The starting design was a 116-residue nanobody against the HIT domain of Arabidopsis thaliana FHIT, a bifunctional bis(5'-adenosyl)-triphosphatase/adenylylsulfatase.

Target sequence: SYAFGPYKIDPREVFYATPLSYAMVNLRPLLPAHVLVCPRRLVPRFTDLTADETSDLWLTAQKVGSKLETFHNASSLTLAIQDGPQAGQTVPHVHIHILPRKGGDFEK

Starting design: QLQLVESGGGLVQAGGSLRLSCTASGSTDIMGWFRQGPGKEREFVAYIYINFSLIYYADSVKGRFTISRDNAKNTLYLQMNSLKSEDTAVYYCAAAGLDSREFDVWGKGTRVTVSS

Structure prediction before any mutation:
Amino acid sequence: SYAFGPYKIDPREVFYATPLSYAMVNLRPLLPAHVLVCPRRLVPRFTDLTADETSDLWLTAQKVGSKLETFHNASSLTLAIQDGPQAGQTVPHVHIHILPRKGGDFEK
Amino acid sequence: QLQLVESGGGLVQAGGSLRLSCTASGSTDIMGWFRQGPGKEREFVAYIYINFSLIYYADSVKGRFTISRDNAKNTLYLQMNSLKSEDTAVYYCAAAGLDSREFDVWGKGTRVTVSS
């Protein structure tokens, strides 16, 4: 059972988890390349994470990102957090976006 | 509420070109094109993550279609070249926020018919 703000996440969408964090695919029906890494505790803002949660979150993102890069035959990663409504956050639950990147994927 | 209005559809001969436009009433993080051919499920064509300048194309259109945008006009374009009869479909513009679980804003679509 995983929460994402007010939503309950189908465990089949979660492909990796630690005691403090979990990783899931984000968009449908789009590619599974866009991944979110979230704390298990419902924490709306980045600054409200505990030290252990912060460390676990980023270490989880590091491990997941490395595997995602290899799986998608990519060579780079974009990692981003939208923290707060003015930054575009619409789900009040901390989440790191991970996007694998490869040559030729930039808008020309 | 964000609204999307497509235009530019029409009848074109195979091998021809057509440019679709989608004007958004406000800002969004992800915009893209989907299409639904006769008797088929809606399928992904191309999309852009605006703030990351990241573009992805379906394999069936890569090399023939180009997505681009005019930021000042909040307008997304789909340049369709080397059109095939298989490209016949209603083309839909769609948008999502970066943390959305799905594309949840859709235009009404614009019809493209490719004749031989």
């Amino acid at each position: 059972s995983y929460a994402f703000g007010p939503y309950k996440i189908d465990p089949r969408e979660v492909f990796y988890a630690t005691p403090l964090s979990y990783a899931m695919v984000n968009l449908r029906p789009l590619l599974p390349a866009h991944v979110l890494v979230c704390p298990r505790r419902l924490v709306p803002r980045f600054t409200d994470l505990t030290a252990d949660e912060t460390s676990d979150l980023w270490l989880t993102a590091q491990k997941v990102g490395s595997k995602l890069e290899t799986f998608h035959n990519a060579s780079s990663l974009t990692l981003a957090i939208q923290d707060g409504p003015q930054a575009g956050q619409t789900v009040p639950h901390v989440h790191i976006h991970i996007l694998p990147r490869k040559g030729g994927d930039f808008e020309k | 509420q964000l609204q999307l209005v497509e235009s530019g559809g029409g009848l074109v001969q195979a091998g021809g070109s057509l440019r679709l436009s989608c004007t958004a009433s406000g800002s969004t993080d992800i915009m893209g094109w989907f299409r639904q051919g006769p008797g088929k499920e809606r399928e992904f064509v191309a999309y852009i993550y605006i703030n990351f300048s990241l573009i992805y194309y379906a394999d069936s259109v890569k090399g023939r279609f180009t997505i681009s945008r005019d930021n000042a006009k909040n307008t997304l374009y789909l340049q369709m070249n080397s059109l095939k009869s298989e490209d016949t479909a209603v083309y839909y513009c769609a948008a999502a926020g970066l943390d959305s679980r799905e594309f949840d804003v859709w235009g009404k679509g614009t019809r493209v018919t490719v004749s031989s």

All structures and outcomes here were computed, and none was checked by experiment. Residues are numbered sequentially along each chain, not by an antibody scheme.

The binder's Y49, F52 and L54 gathered around target L99, while its S53 and I55 paired backbones with target E107 and D105. In the binder's CDR3 loop, L98 lay against target H34, Q82 and H97, and D99 hydrogen-bonded to target T90, V91 and H95. Binder R101 rested on target F4 and M24, formed a salt bridge with target E13 and paired backbones with target R28. Several binder aromatics surrounded target L30. This design was the first incumbent, the best so far, on which variants were built and against which they were judged.

## Variant 1: position 55

The variant with I to K at position 55 was predicted to perform worse than the incumbent. Lysine kept the backbone bond to target D105 but lay against target D105 and F106 instead of E107. Binder F34, F44 and Y47 also left target L30, so the cost may have been spread across the interface.

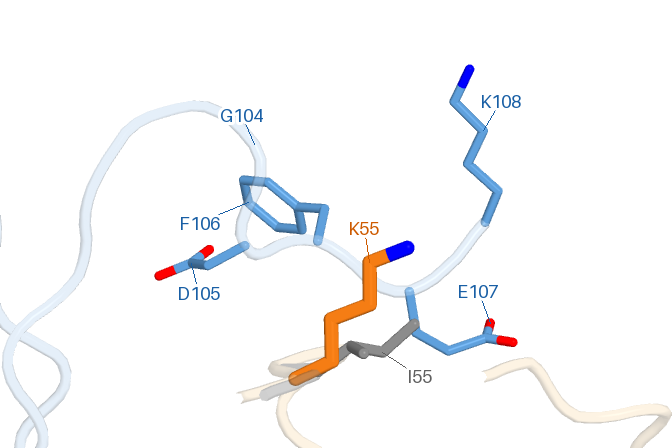
I to K at position 55 near target D105, F106 and E107, with the old side chain gray, the new one orange and target residues blue. Here and below, any dashes link polar atoms that lie close in one sampled model; only those that persist from model to model count as bonds in the text.

## Variant 2: position 98

L to S at position 98 was expected to leave binding about as it was. Serine gave up leucine's packing against target H34, Q82 and H97 but hydrogen-bonded to Q82 and kept the backbone bond to target N26. The polar contact may have offset the lost bulk.

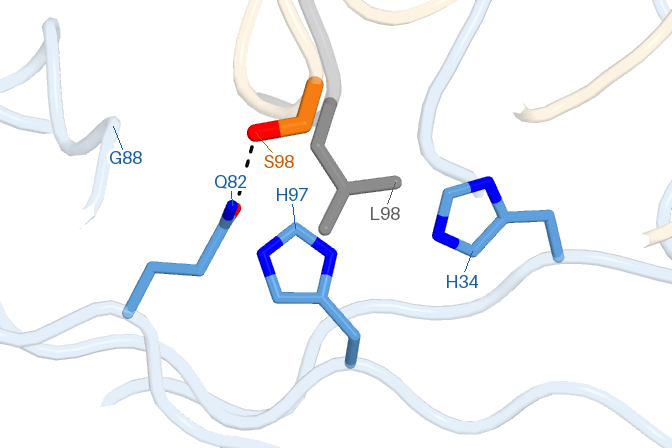
L to S at position 98, with target H34, Q82 and H97.

## Variant 3: position 101

With R to F at position 101, predicted affinity held steady. The salt bridge to target E13 disappeared, as did a close approach to the positively charged target R28, while the ring settled against target F4, I9 and M24. Hydrophobic contact apparently could stand in for arginine's polar bonds.

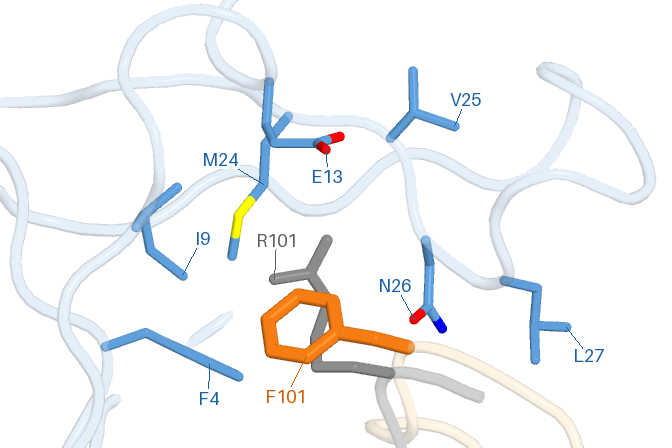
R to F at position 101, with target F4, I9, E13 and M24.

## Variant 4: positions 98 and 99

L to H at position 98 and D to R at position 99 together yielded a far looser predicted binder. Neither new residue could be placed reliably. A long, positive arginine plausibly disrupted aspartate's bonds around target T90, but the paired changes left the cause unresolved.

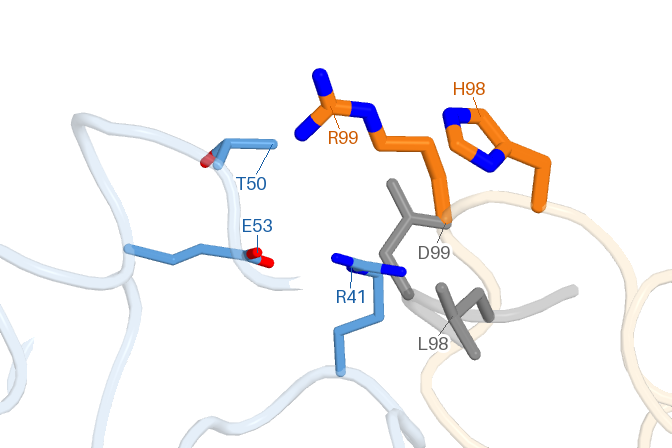
L to H at position 98 and D to R at position 99, with the old binder laid onto the new pose near target R41, T50 and E53.

## Variant 5: position 101

Swapped into the incumbent, R to Y at position 101 did not appreciably alter modelled binding. Tyrosine lay against target Y7, I9 and R28 and replaced the salt bridge to target E13 with a hydrogen bond. Again, the positive charge seemed dispensable.

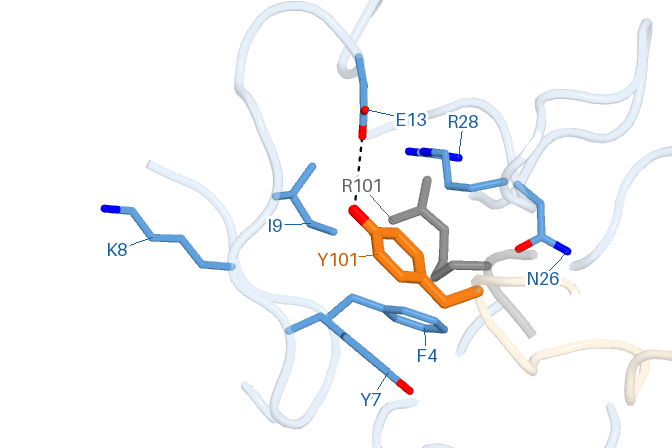
R to Y at position 101, with target Y7, I9, E13 and R28.

## Variant 6: positions 99 and 101

Here D to Y at position 99 with R to L at position 101 sharply lowered predicted binding. The pose was too uncertain to assign new contacts. Neither change was isolated, although this variant, like variant 4, put a bulky residue where aspartate had fitted against target T90, V91 and H95.

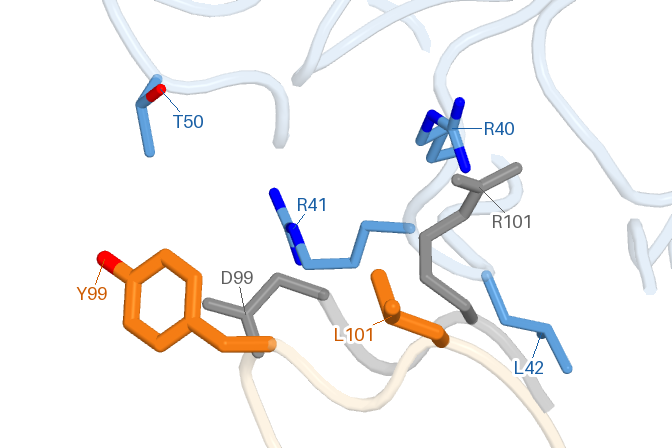
D to Y at position 99 and R to L at position 101, with the old binder laid onto the new pose near target R40, R41 and L42.

## Variant 7: position 49

The variant with Y to S at position 49 was predicted to perform on par with the incumbent. Tyrosine had hydrogen-bonded to target H34 and touched target L99, whereas serine made no lasting contact. Binder F52 picked up contact with target H34, perhaps compensating.

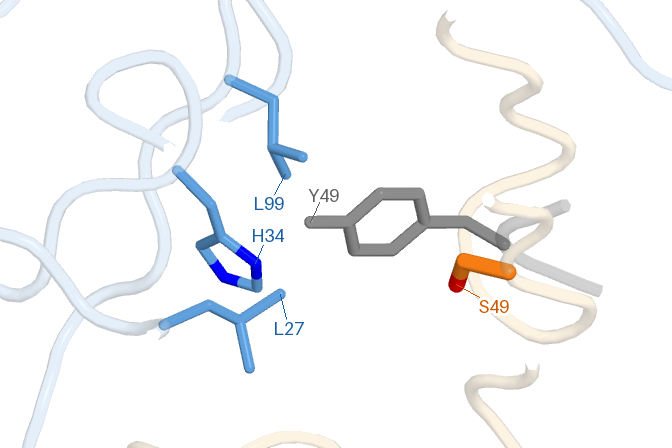
Y to S at position 49, with target L27, H34 and L99.

## Variant 8: position 54

L to Y at position 54 was expected to leave binding much the same. Tyrosine preserved leucine's contacts with target L99, R101 and D105 and added a hydrogen bond to the backbone of target P100. Reduced aromatic packing around target L30 may have cancelled any benefit.

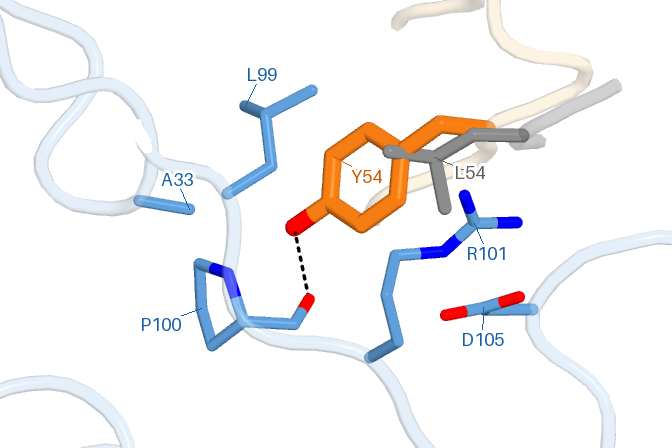
L to Y at position 54, with target L99, P100, R101 and D105.

## Variant 9: position 102

For E to W at position 102, computed affinity stayed level. Glutamate had only grazed target L27, and tryptophan leaned on target R28. Hydrogen bonds to target N26 were reshuffled, and the new packing brought no evident advantage.

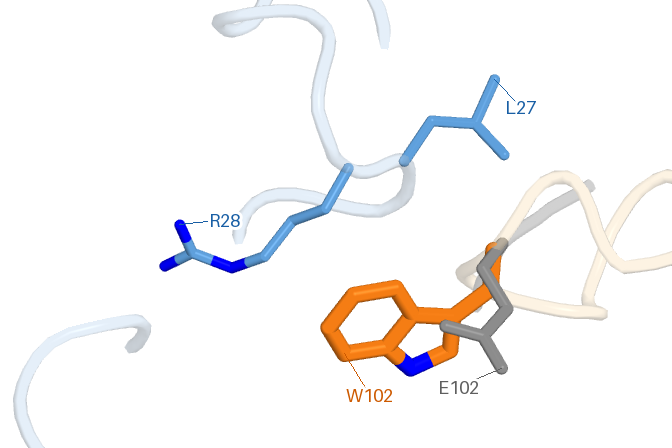
E to W at position 102, with target L27 and R28.

## Variant 10: positions 49 and 103

Y to T at position 49 and F to Y at position 103 gave a looser predicted binder. Threonine touched target L31 instead of H34 and L99, while the ring at 103 stayed on target L30. Binder L98 also lost its backbone bond to target N26. Since serine had been tolerated at 49, removal of that tyrosine alone seemed an insufficient explanation.

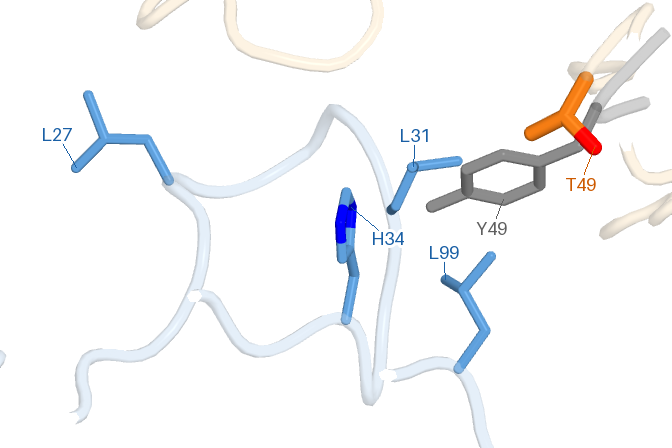
Y to T at position 49, with target L31, H34 and L99.

## Variant 11: positions 30 and 101

Introduced together, I to V at position 30 and R to M at position 101 made little difference to modelled binding. Valine lost isoleucine's marginal contact with target L27. Methionine lacked the salt bridge but kept the packing against target F4 and M24 and the backbone bond to target R28, which apparently sufficed.

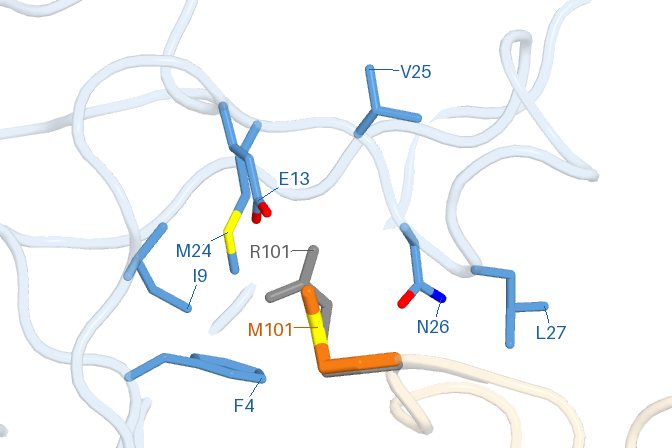
R to M at position 101, with target F4, E13 and M24.

## Variant 12: position 51

Here N to I at position 51 slightly raised predicted binding. Asparagine had made no stable contact, and isoleucine merely brushed target Q82, so direct contacts explained little. The effect may have been indirect, as binder F103 gained packing against target L27 and a backbone bond to target R28. This variant replaced the starting design as the incumbent.

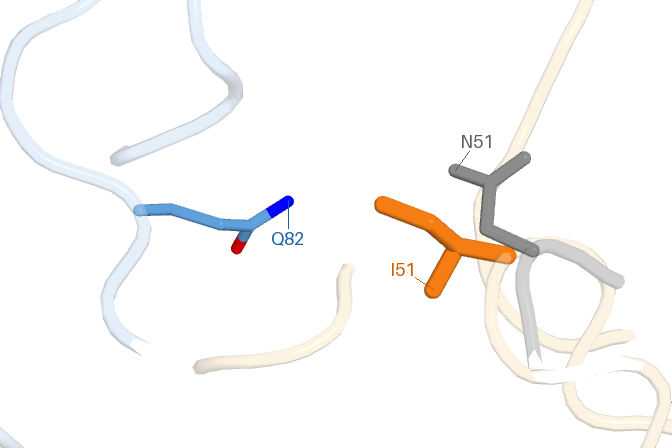
N to I at position 51, with target Q82.

## Variant 13: positions 54 and 101

The variant with L to A at position 54 and R to P at position 101 was predicted to fare worse than the new incumbent. Alanine still touched target R101 but no longer L99 or D105. Proline lost arginine's packing and salt bridge, along with the backbone bond to target R28. Its rigid ring and missing amide hydrogen may have suited the loop poorly, though either change could have contributed.

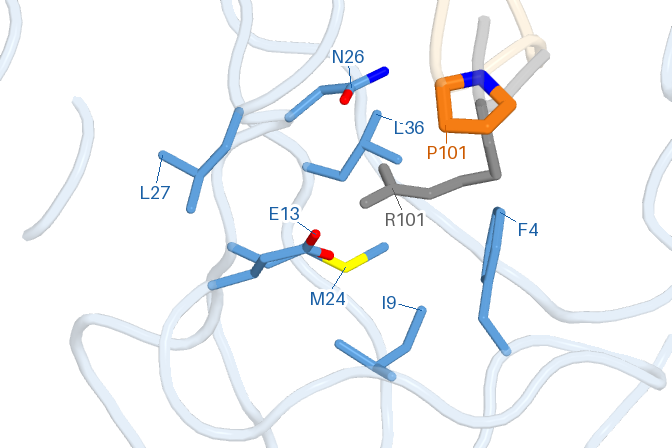
R to P at position 101, with target F4, E13, M24 and N26.

## Variant 14: position 99

D to Q at position 99 was expected to leave binding essentially unchanged. Glutamine kept the hydrogen bonds to target T90 and V91 and bonded to target Q82 in place of H95. This suggested that hydrogen bonding mattered more here than negative charge.

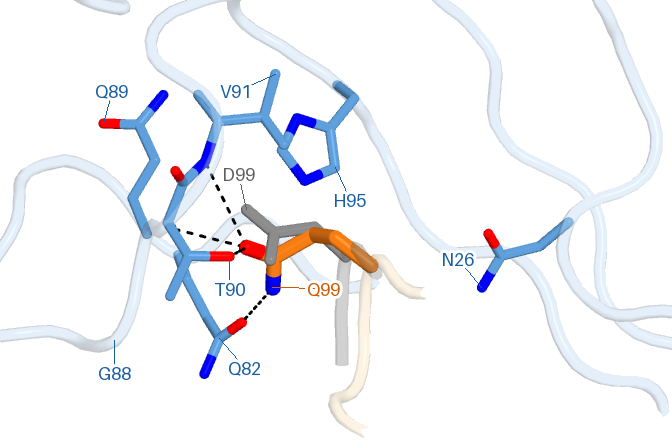
D to Q at position 99, with target Q82, T90, V91 and H95.

## Variant 15: positions 54 and 97

With L to A at position 54 and G to H at position 97, predicted affinity improved slightly. Alanine again retained only the contact with target R101, while histidine reached target T90 from a position that had made no lasting contact. That gain may have outweighed the loss, but neither change was tested alone. Both entered the incumbent, and alanine's presence made proline the likelier liability in variant 13.

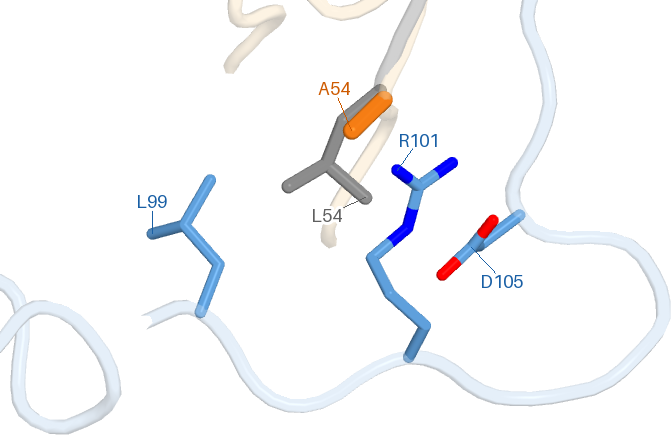
L to A at position 54, with target L99, R101 and D105.

## Variant 16: position 103

F to P at position 103 yielded a binder predicted to be roughly equivalent to the incumbent. Proline touched target L30, giving up contacts with target L27, P29 and L31 and the backbone bond to target R28. Gains elsewhere, including a restored backbone bond from binder F52 to target R101, may have balanced this.

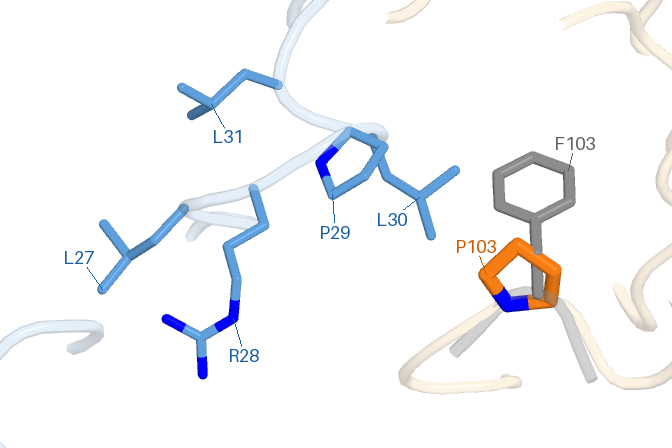
F to P at position 103, with target L27 through L31.

## Variant 17: position 101

Swapped into the incumbent, R to L at position 101 boosted predicted binding. Leucine kept the packing against target F4 and Y7 without the salt bridge to target E13 or the backbone bond to target R28. Binder S100 regained its backbone bond to target N26, and binder F34 met target L30 and L31.

Leucine may have let the loop settle better. Hydrophobicity alone was an unlikely reason, since phenylalanine, tyrosine and methionine had brought no gain, albeit in an earlier background. The change was kept, and it pointed to tyrosine at 99 as the likelier problem in variant 6.

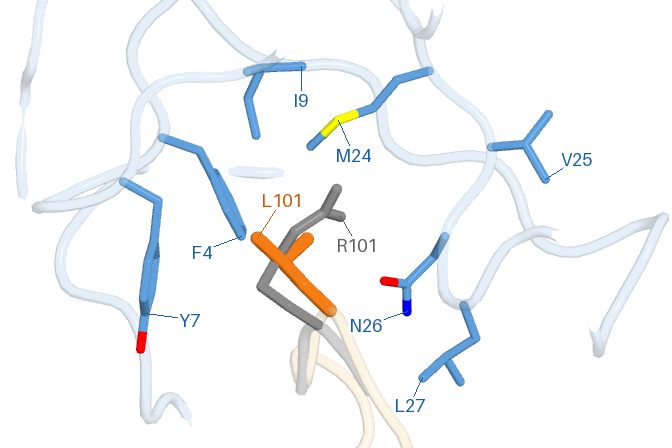
R to L at position 101, with target F4, Y7 and N26.

## What the predictions favored

Variant 17 was the best design overall, predicted to be far better than the start, with moderate confidence in its modelled interface. It carried N to I at position 51, L to A at position 54, G to H at position 97 and R to L at position 101.

Final design: QLQLVESGGGLVQAGGSLRLSCTASGSTDIMGWFRQGPGKEREFVAYIYIIFSAIYYADSVKGRFTISRDNAKNTLYLQMNSLKSEDTAVYYCAAAHLDSLEFDVWGKGTRVTVSS

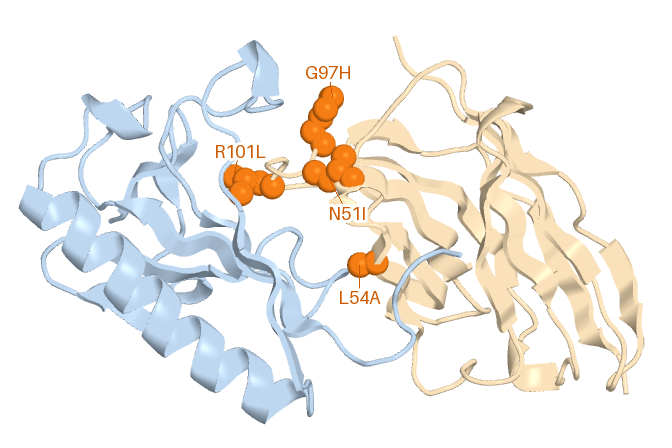
The final complex, with the target pale blue, the binder pale orange and side chains that differ from the start as orange spheres.

The predictions favored a binder whose CDR3 combined polar and hydrophobic contacts. Position 99 suited a modestly sized hydrogen-bonding side chain, aspartate or glutamine, facing target T90 and V91. Position 101 suited one able to pack against the patch around target F4, Y7 and I9, with leucine preferred to arginine in the final background. Isoleucine at 51 helped slightly, as did histidine at 97 paired with alanine at 54.

Outside that loop, binder F52 lay against target T78, A80 and L99, binder S53 and I55 paired backbones with target E107 and D105, and binder aromatics covered target L30 to P32. Binder positions 49, 54, 98, 102 and 103 each tolerated a quite different side chain.

The predictions argued against lysine at 55, threonine at 49 combined with tyrosine at 103, and probably proline at 101. Above all they disfavored bulky arginine or tyrosine at 99, though each was seen only alongside another change.